The target is the CCL2-like lectin domain-containing protein from Ceratobasidium sp. AG-Ba.

Target sequence: MSRIEPGKYIIYNRVQDEYGQRLALTFNGDKQVVTVTKLEPNDTKQHWEVVDRSDGGLQHIKPIDNMTLEAGWDGDYINTVHAGGQCWSISKNKGWAIQSGELNMYWSVDRAANRASIKAVGDVLGPQQRWIFVPVGHRIPE

Starting minibinder: MSKESKEVVLIPDNGEYIASFNAENLKSKALNEAFDKYDDLIKDDEEKIEAYVKYLVENSDISEEKAREVVEYIMKKVKELGIEPSDVLVFEVK

The predicted pose of the binder on its target:
Amino acid sequence: MSRIEPGKYIIYNRVQDEYGQRLALTFNGDKQVVTVTKLEPNDTKQHWEVVDRSDGGLQHIKPIDNMTLEAGWDGDYINTVHAGGQCWSISKNKGWAIQSGELNMYWSVDRAANRASIKAVGDVLGPQQRWIFVPVGHRIPE
Amino acid sequence: MSKESKEVVLIPDNGEYIASFNAENLKSKALNEAFDKYDDLIKDDEEKIEAYVKYLVENSDISEEKAREVVEYIMKKVKELGIEPSDVLVFEVK
């Protein structure tokens, strides 16, 4: 089993929109839901830093544009909130899966479309729950 | 856009592409869907190939001959790397 290396990433979903566009995790501001949007490698709103929790078991996912925030879950949607947010298990399972510390709730694209929100769902892992992590600065085929 | 030859790349989960090839009328979304749908449902490789080809032809303008070439090429590449078809993302470079 592989664990994601801490670092700065563009994170996009295995599912593409109907036009074949890759859909990247996008920061929309304090207390706002996280969405996927058309992948734009130079848009810092699509850049995230994965940081180990002090015990090393779980990780924080923080937007580069505001490192005082981190990804959290309000019971329905993934959003960005101040410290005291949640830590995530990011592990390889036919792609990278991002799940709550409880083993059966996974980040999932709500709809294969630009600006779709992210939910945490307790489902069989399909392509909507599989993510590709590309280090910021690496070449992304356009 | 339509019937033009397109460069297609294979992108595993770490985002580094591993191969490219040219294919006319391939829809990468349809191929990714086929891999996601059948990779866990079918264990026999020949049976997998037939399912992938059928799905691709039904959901793209690609010929059965070209679809088979593409599917077999990808199956060979992933086998060489010790990964599965559902471990890669197929993307059309334009």
């Amino acid at each position: 089993m592989s664990r994601i290396e801490p670092g700065k990433y563009i994170i996009y979903n295995r599912v593409q929109d109907e036009y074949g566009q890759r859909l990247a995790l996008t920061f929309n501001g304090d207390k706002q839901v996280v969405t996927v949007t058309k992948l734009e490698p130079n848009d810092t709103k699509q850049h995230w830093e994965v940081v180990d929790r002090s015990d090393g078991g779980l990780q924080h996912i923080k937007p580069i544009d505001n490192m005082t925030l981190e990804a959290g879950w309000d019971g329905d949607y993934i959003n960005t909130v101040h410290a005291g947010g949640q830590c995530w298990s990011i592990s390889k399972n036919k792609g990278w899966a991002i799940q709550s510390g409880e083993l059966n709730m996974y980040w999932s694209v709500d709809r294969a479309a630009n600006r779709a929100s992210i939910k945490a769902v307790g489902d069989v892992l399909g392509p909507q729950q599989r993510w590709i992590f590309v280090p910021v600065g690496h070449r992304i085929p356009e | 856009m339509s019937k033009e030859s397109k460069e297609v790349v294979l992108i595993p989960d770490n985002g580094e592409y591993i191969a490219s090839f040219n294919a006319e009328n391939l829809k990468s979304k349809a191929l990714n869907e086929a891999f996601d749908k059948y990779d866990d449902l079918i264990k026999d490789d020949e049976e997998k190939i037939e399912a992938y080809v059928k799905y691709l032809v039904e959901n793209s303008d690609i010929s059965e001959e070209k679809a088979r070439e593409v599917v077999e090429y990808i199956m060979k590449k992933v086998k060489e790397l010790g990964i599965e078809p559902s471990d890669v993302l197929v993307f059309e470079v334009k």

Every structure and every effect on binding described here is computed, not measured in an experiment.

How does D40->E compare with the starting design, our first baseline, in predicted affinity? It falls far short. The binder's D40, on the first helix, forms a salt bridge with the target's K94. Glutamate keeps the charge and adds a carbon, yet the variant has no reliable placement on the target. The contacts don't reveal why.

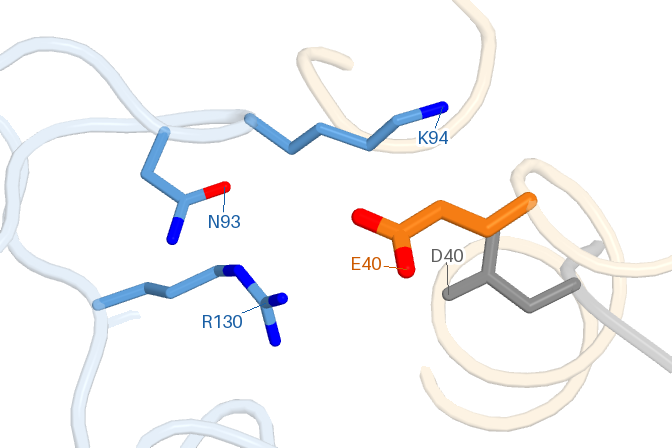
D40->E near target N93, K94 and R130, with the old side chain gray, the new one orange and target residues blue. These views use one predicted model apiece and draw its polar contacts as dashes; only those that persist from model to model count as bonds in the text.

Does D13->E improve predicted binding, or is it a liability? It's a serious liability. The binder's D13 sits in a loop against the target's K92, and with glutamate there the model cannot settle on a complex. This loop may have little room for a longer acid.

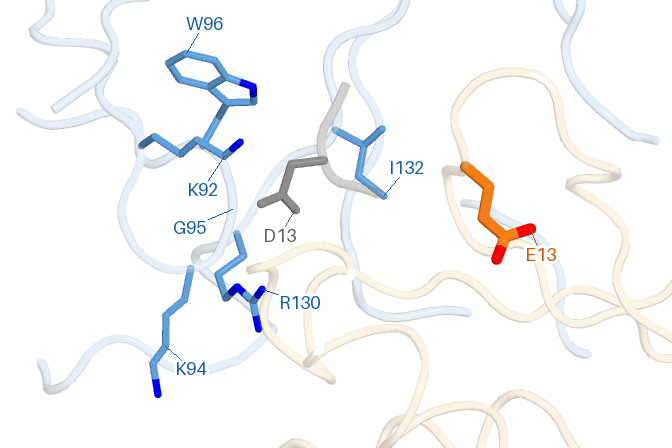
D13->E laid onto the baseline's pose, near target K92, W96 and I132.

Does F91->I show enhanced affinity in the model? No, it is greatly diminished. On the binder's third strand, F91 lies against the target's R22 and P141, while the isoleucine variant docks only uncertainly. Aromatic faces suit both arginine and proline, and a branched side chain probably makes a poor substitute.

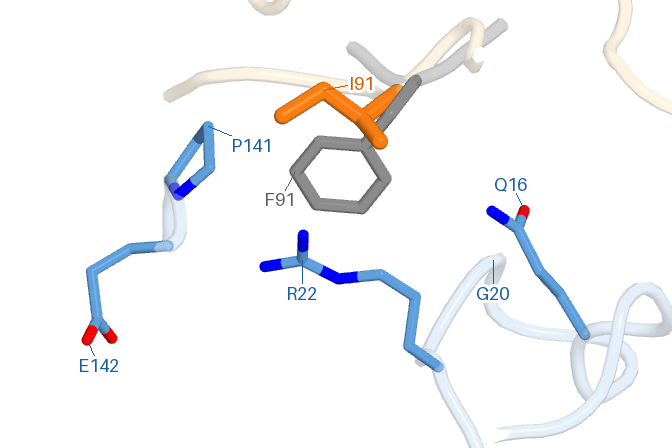
F91->I near target Q16, R22 and P141.

Does D13->N + D87->Y + F91->L gain or lose predicted affinity? It loses heavily, leaving no dependable complex. The binder gives up an acid beside the target's K92, another at the fringe of R14 and K94, and the ring against R22 and P141. Any of these losses could matter.

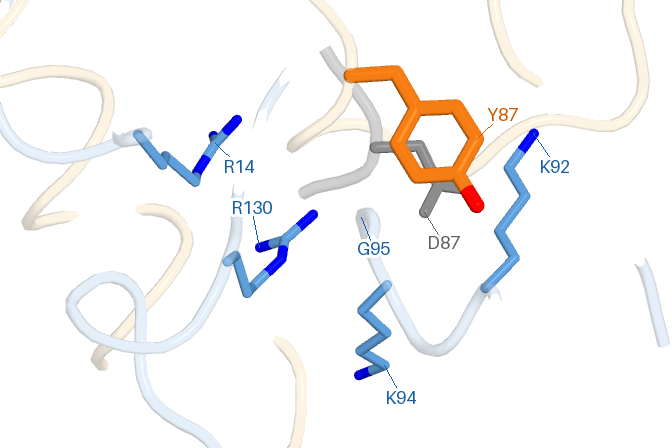
D87->Y laid onto the baseline's pose, near target R14, K94 and R130.

How does N14->F + S86->Q + F91->E measure up? It is predicted to fall well below the baseline, with its position unresolved. The binder's loop residues N14 and S86 only graze the target, so losing the F91 ring is the natural suspect. Glutamate might pair with the target's R22 but would hardly cover P141. Still, the three edits can't be separated.

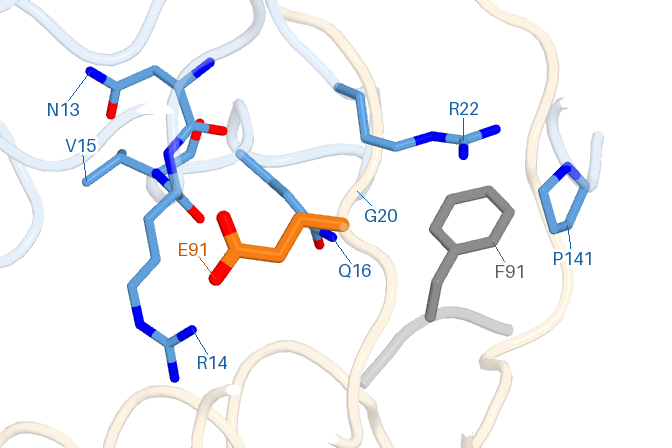
F91->E laid onto the baseline's pose, near target Q16, R22 and P141.

Is V8->F a help or a hindrance? It improves predicted binding and becomes the baseline. Neither side chain at this position on the binder's first strand keeps in contact with the target. However, the binder's D13 now rests against the target's W96 and forms a backbone-to-backbone hydrogen bond with F133. The larger residue may act indirectly, by adjusting the loop that follows the strand.

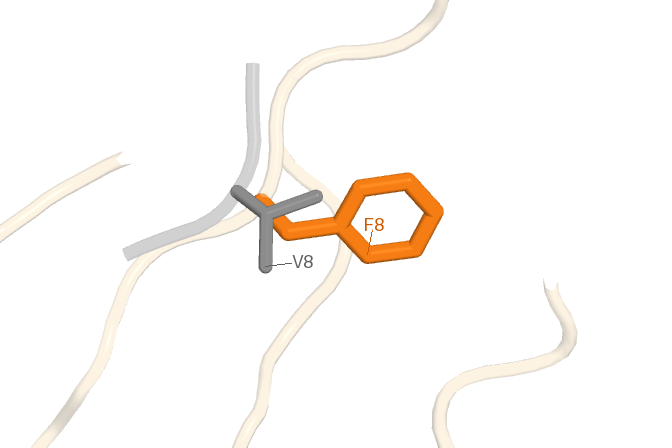
V8->F, with no target residue close enough to draw.

Is modelled affinity enhanced by P12->V + D36->N + L89->W? No, it drops sharply, and no convincing complex emerges. The binder's D36 had formed salt bridges with the target's R14 and R130, which neutral asparagine cannot do. Tryptophan may also crowd the place where L89 met the target's R14 and I132, and losing P12 could loosen a binder loop.

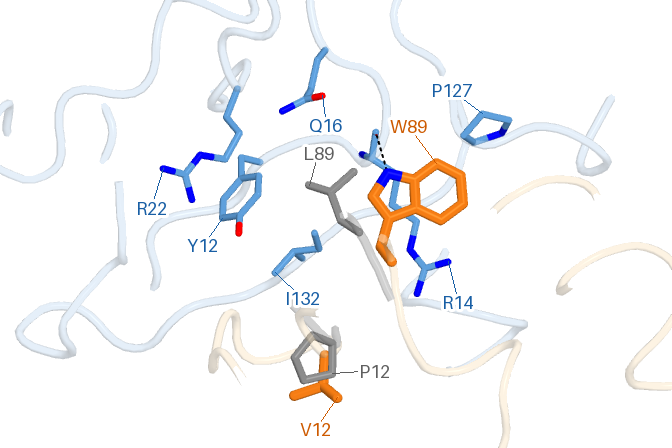
L89->W + P12->V near target Y12, R14 and I132.

Is predicted affinity gained or lost with L89->V? It is lost. On the binder's third strand, valine still reaches the target's R14 but no longer I132, and the binder's D36 slips off the target's P127. New contacts from the binder's I11 and F91 don't make up the difference. Valine is probably too short to fill this spot as leucine does.

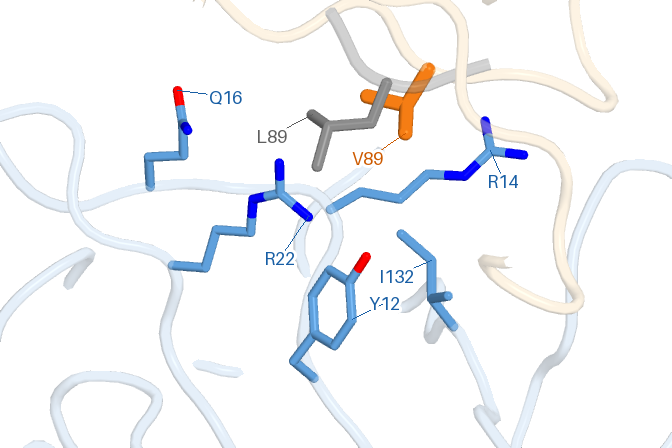
L89->V near target Y12, R14 and I132.

Where does I11->M + Y17->R + L89->F stand against the baseline? Far behind in the prediction, without a trustworthy docking. The binder's I11 had only brushed the target, but Y17 lay against the target's P141, and L89 against R14 and I132. Bringing arginine toward an already basic surface could hurt, as could the extra bulk at position 89.

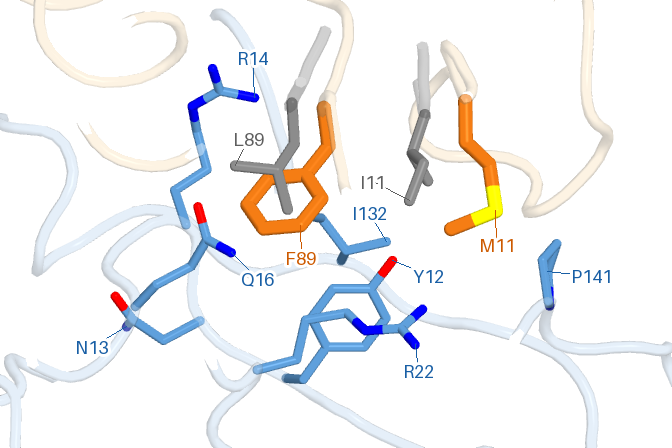
L89->F + I11->M near target Y12, R14, I132 and P141.

Does Y17->K + S86->E + L89->F help predicted binding or harm it? It does great harm. The binder's K17 still meets the target's P141, and F89 adds the target's K94 and G95 to leucine's partners. The binder's E86 trades serine's backbone hydrogen bond to the target's R130 for a salt bridge with K94. Meanwhile, the binder's D13, D36 and D40 stop nestling against the target's K92, P127 and K94, respectively. The new contacts seem to come at the expense of the established fit.

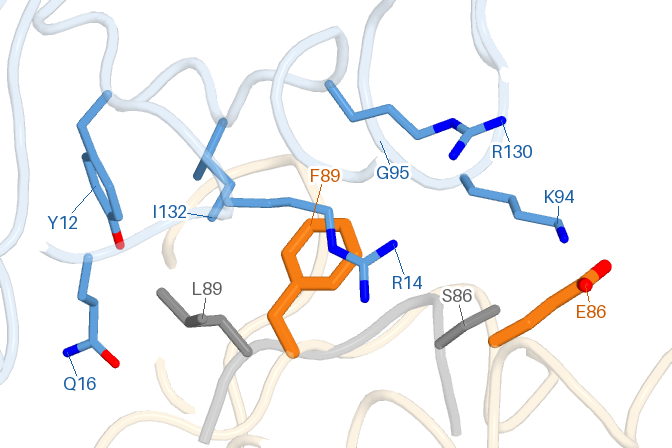
L89->F + S86->E near target R14, K94, R130 and I132.

Does N14->Q raise the computed affinity? No, it lowers it steeply, and the binding mode becomes uncertain. The binder's N14 only skims the target strand from I132 to P135, which hardly explains such a drop. Asparagine often supports tight turns, so its role may be to shape the loop carrying D13.

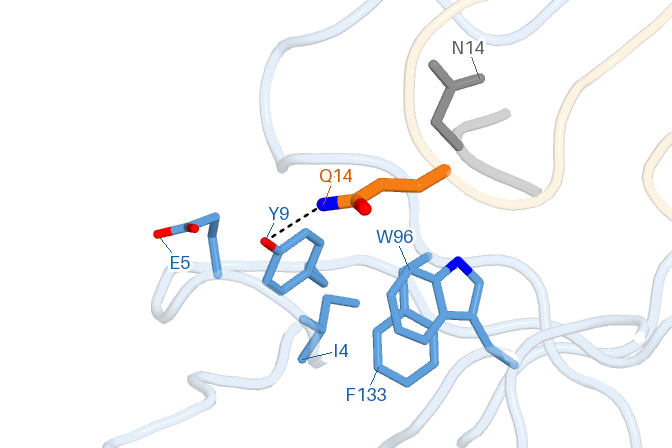
N14->Q near target Y9, W96 and F133.

Does the model show a gain or a loss for N32->W + D87->I + V88->Y? A large loss, with no clear placement. The binder's N32, on the first helix, and D87, in a loop, were marginal contacts, while V88 made a backbone hydrogen bond with the target's R14. All three replacements are bulkier, and none can be singled out here.

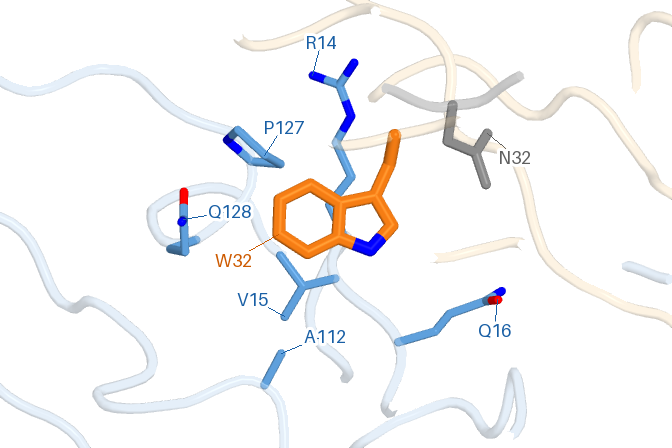
N32->W near target R14, Q16 and P127.

How does V88->Y alone compare with the baseline? Its predicted affinity is far lower, and again the complex is unresolved. This edit is therefore enough to cause a drop like the previous round's. Tyrosine could in principle make the same backbone bond to the target's R14, so its bulk may be distorting the binder's loop.

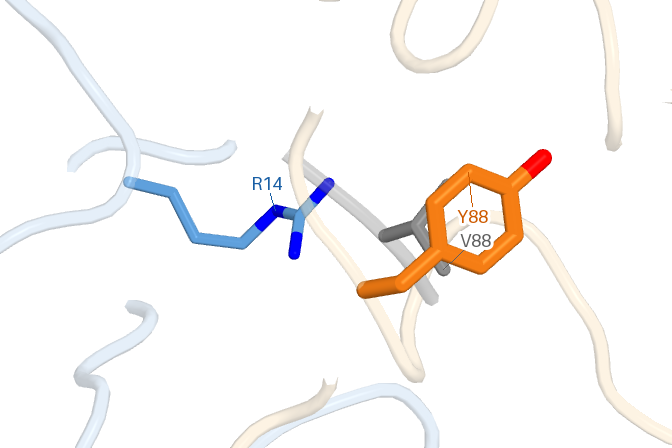
V88->Y beside target R14.

Is I83->L an asset or a liability? It improves modelled binding and joins F8 in the baseline. Neither residue at this binder loop position holds a lasting contact with the target, though the binder's D13 gains a backbone hydrogen bond to the target's W96. A subtle repacking within the binder is plausible, but the contacts don't establish it.

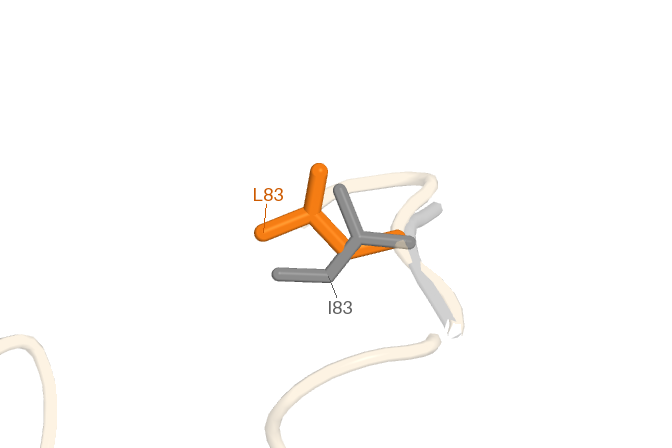
I83->L, with no target residue near enough to show.

Does D36->Y bring higher predicted affinity? No, much lower. On the binder's first helix, tyrosine touches more of the target than aspartate did, adding K94, L125 and G126, with hydrogen bonds to each. But the salt bridges to the target's R14 and R130 are gone. Charge pairing appears to be worth more here than the wider footprint.

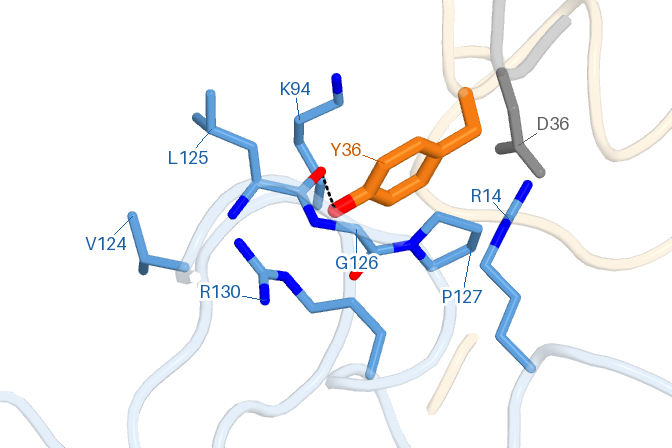
D36->Y near target R14, L125, G126, P127 and R130.

Does I11->V + D40->E + S86->I gain or lose affinity in the model? It gains a great deal, and all three edits are kept. The binder's I86 now leans on the target's R130, which serine only grazed. E40 preserves the salt bridge with the target's K94, and V11 stays peripheral. The binder's K29 picks up hydrogen bonds with the target's Q16, and L89 shifts from the target's I132 to Y12. No single edit can take the credit. Since D40->E did badly alone in the starting design, its effect seems to depend on the surrounding sequence.

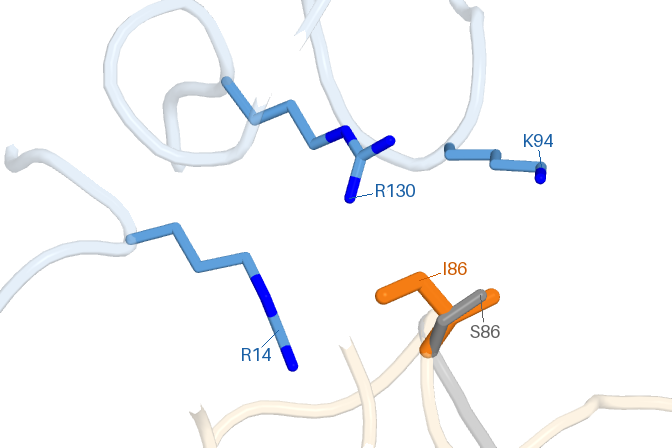
S86->I near target R14, K94 and R130.

The best design carries V8->F + I11->V + D40->E + I83->L + S86->I. It is predicted to bind far better than the start, with a confidently modelled interface.

Final sequence: MSKESKEFVLVPDNGEYIASFNAENLKSKALNEAFDKYDELIKDDEEKIEAYVKYLVENSDISEEKAREVVEYIMKKVKELGLEPIDVLVFEVK

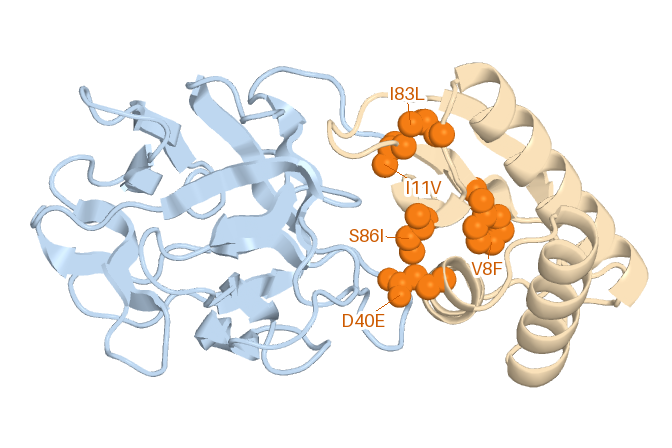
The final complex, with the target pale blue, the binder pale orange and the side chains that differ from the start as orange spheres.

The predictions favor a binder that meets this target's basic residues with well-placed acids. Aspartate at binder position 36 pairs with the target's R14 and R130, while D39 and E40 pair with its K94. The binder's D13 bridges to the target's K92, lies against W96 and bonds to the backbone of F133.

The predictions also favor closely fitted nonpolar side chains on the binder's third strand: leucine at 89 against the target's Y12 and R14, and phenylalanine at 91 against R22 and P141. The binder's V88 holds the target's R14 through a backbone hydrogen bond, I86 covers R130, and S28, K29 and V90 engage Q16. Away from the interface, F8 and L83 each appear to help indirectly.

In the binder, avoid lengthening D13 or N14, shrinking L89, putting tyrosine at 88, or giving up the charge at 36 or the ring at 91. Aromatics at 89 also fared badly, though only alongside other edits. In these models, extra contacts are a poor trade when they displace the existing fit.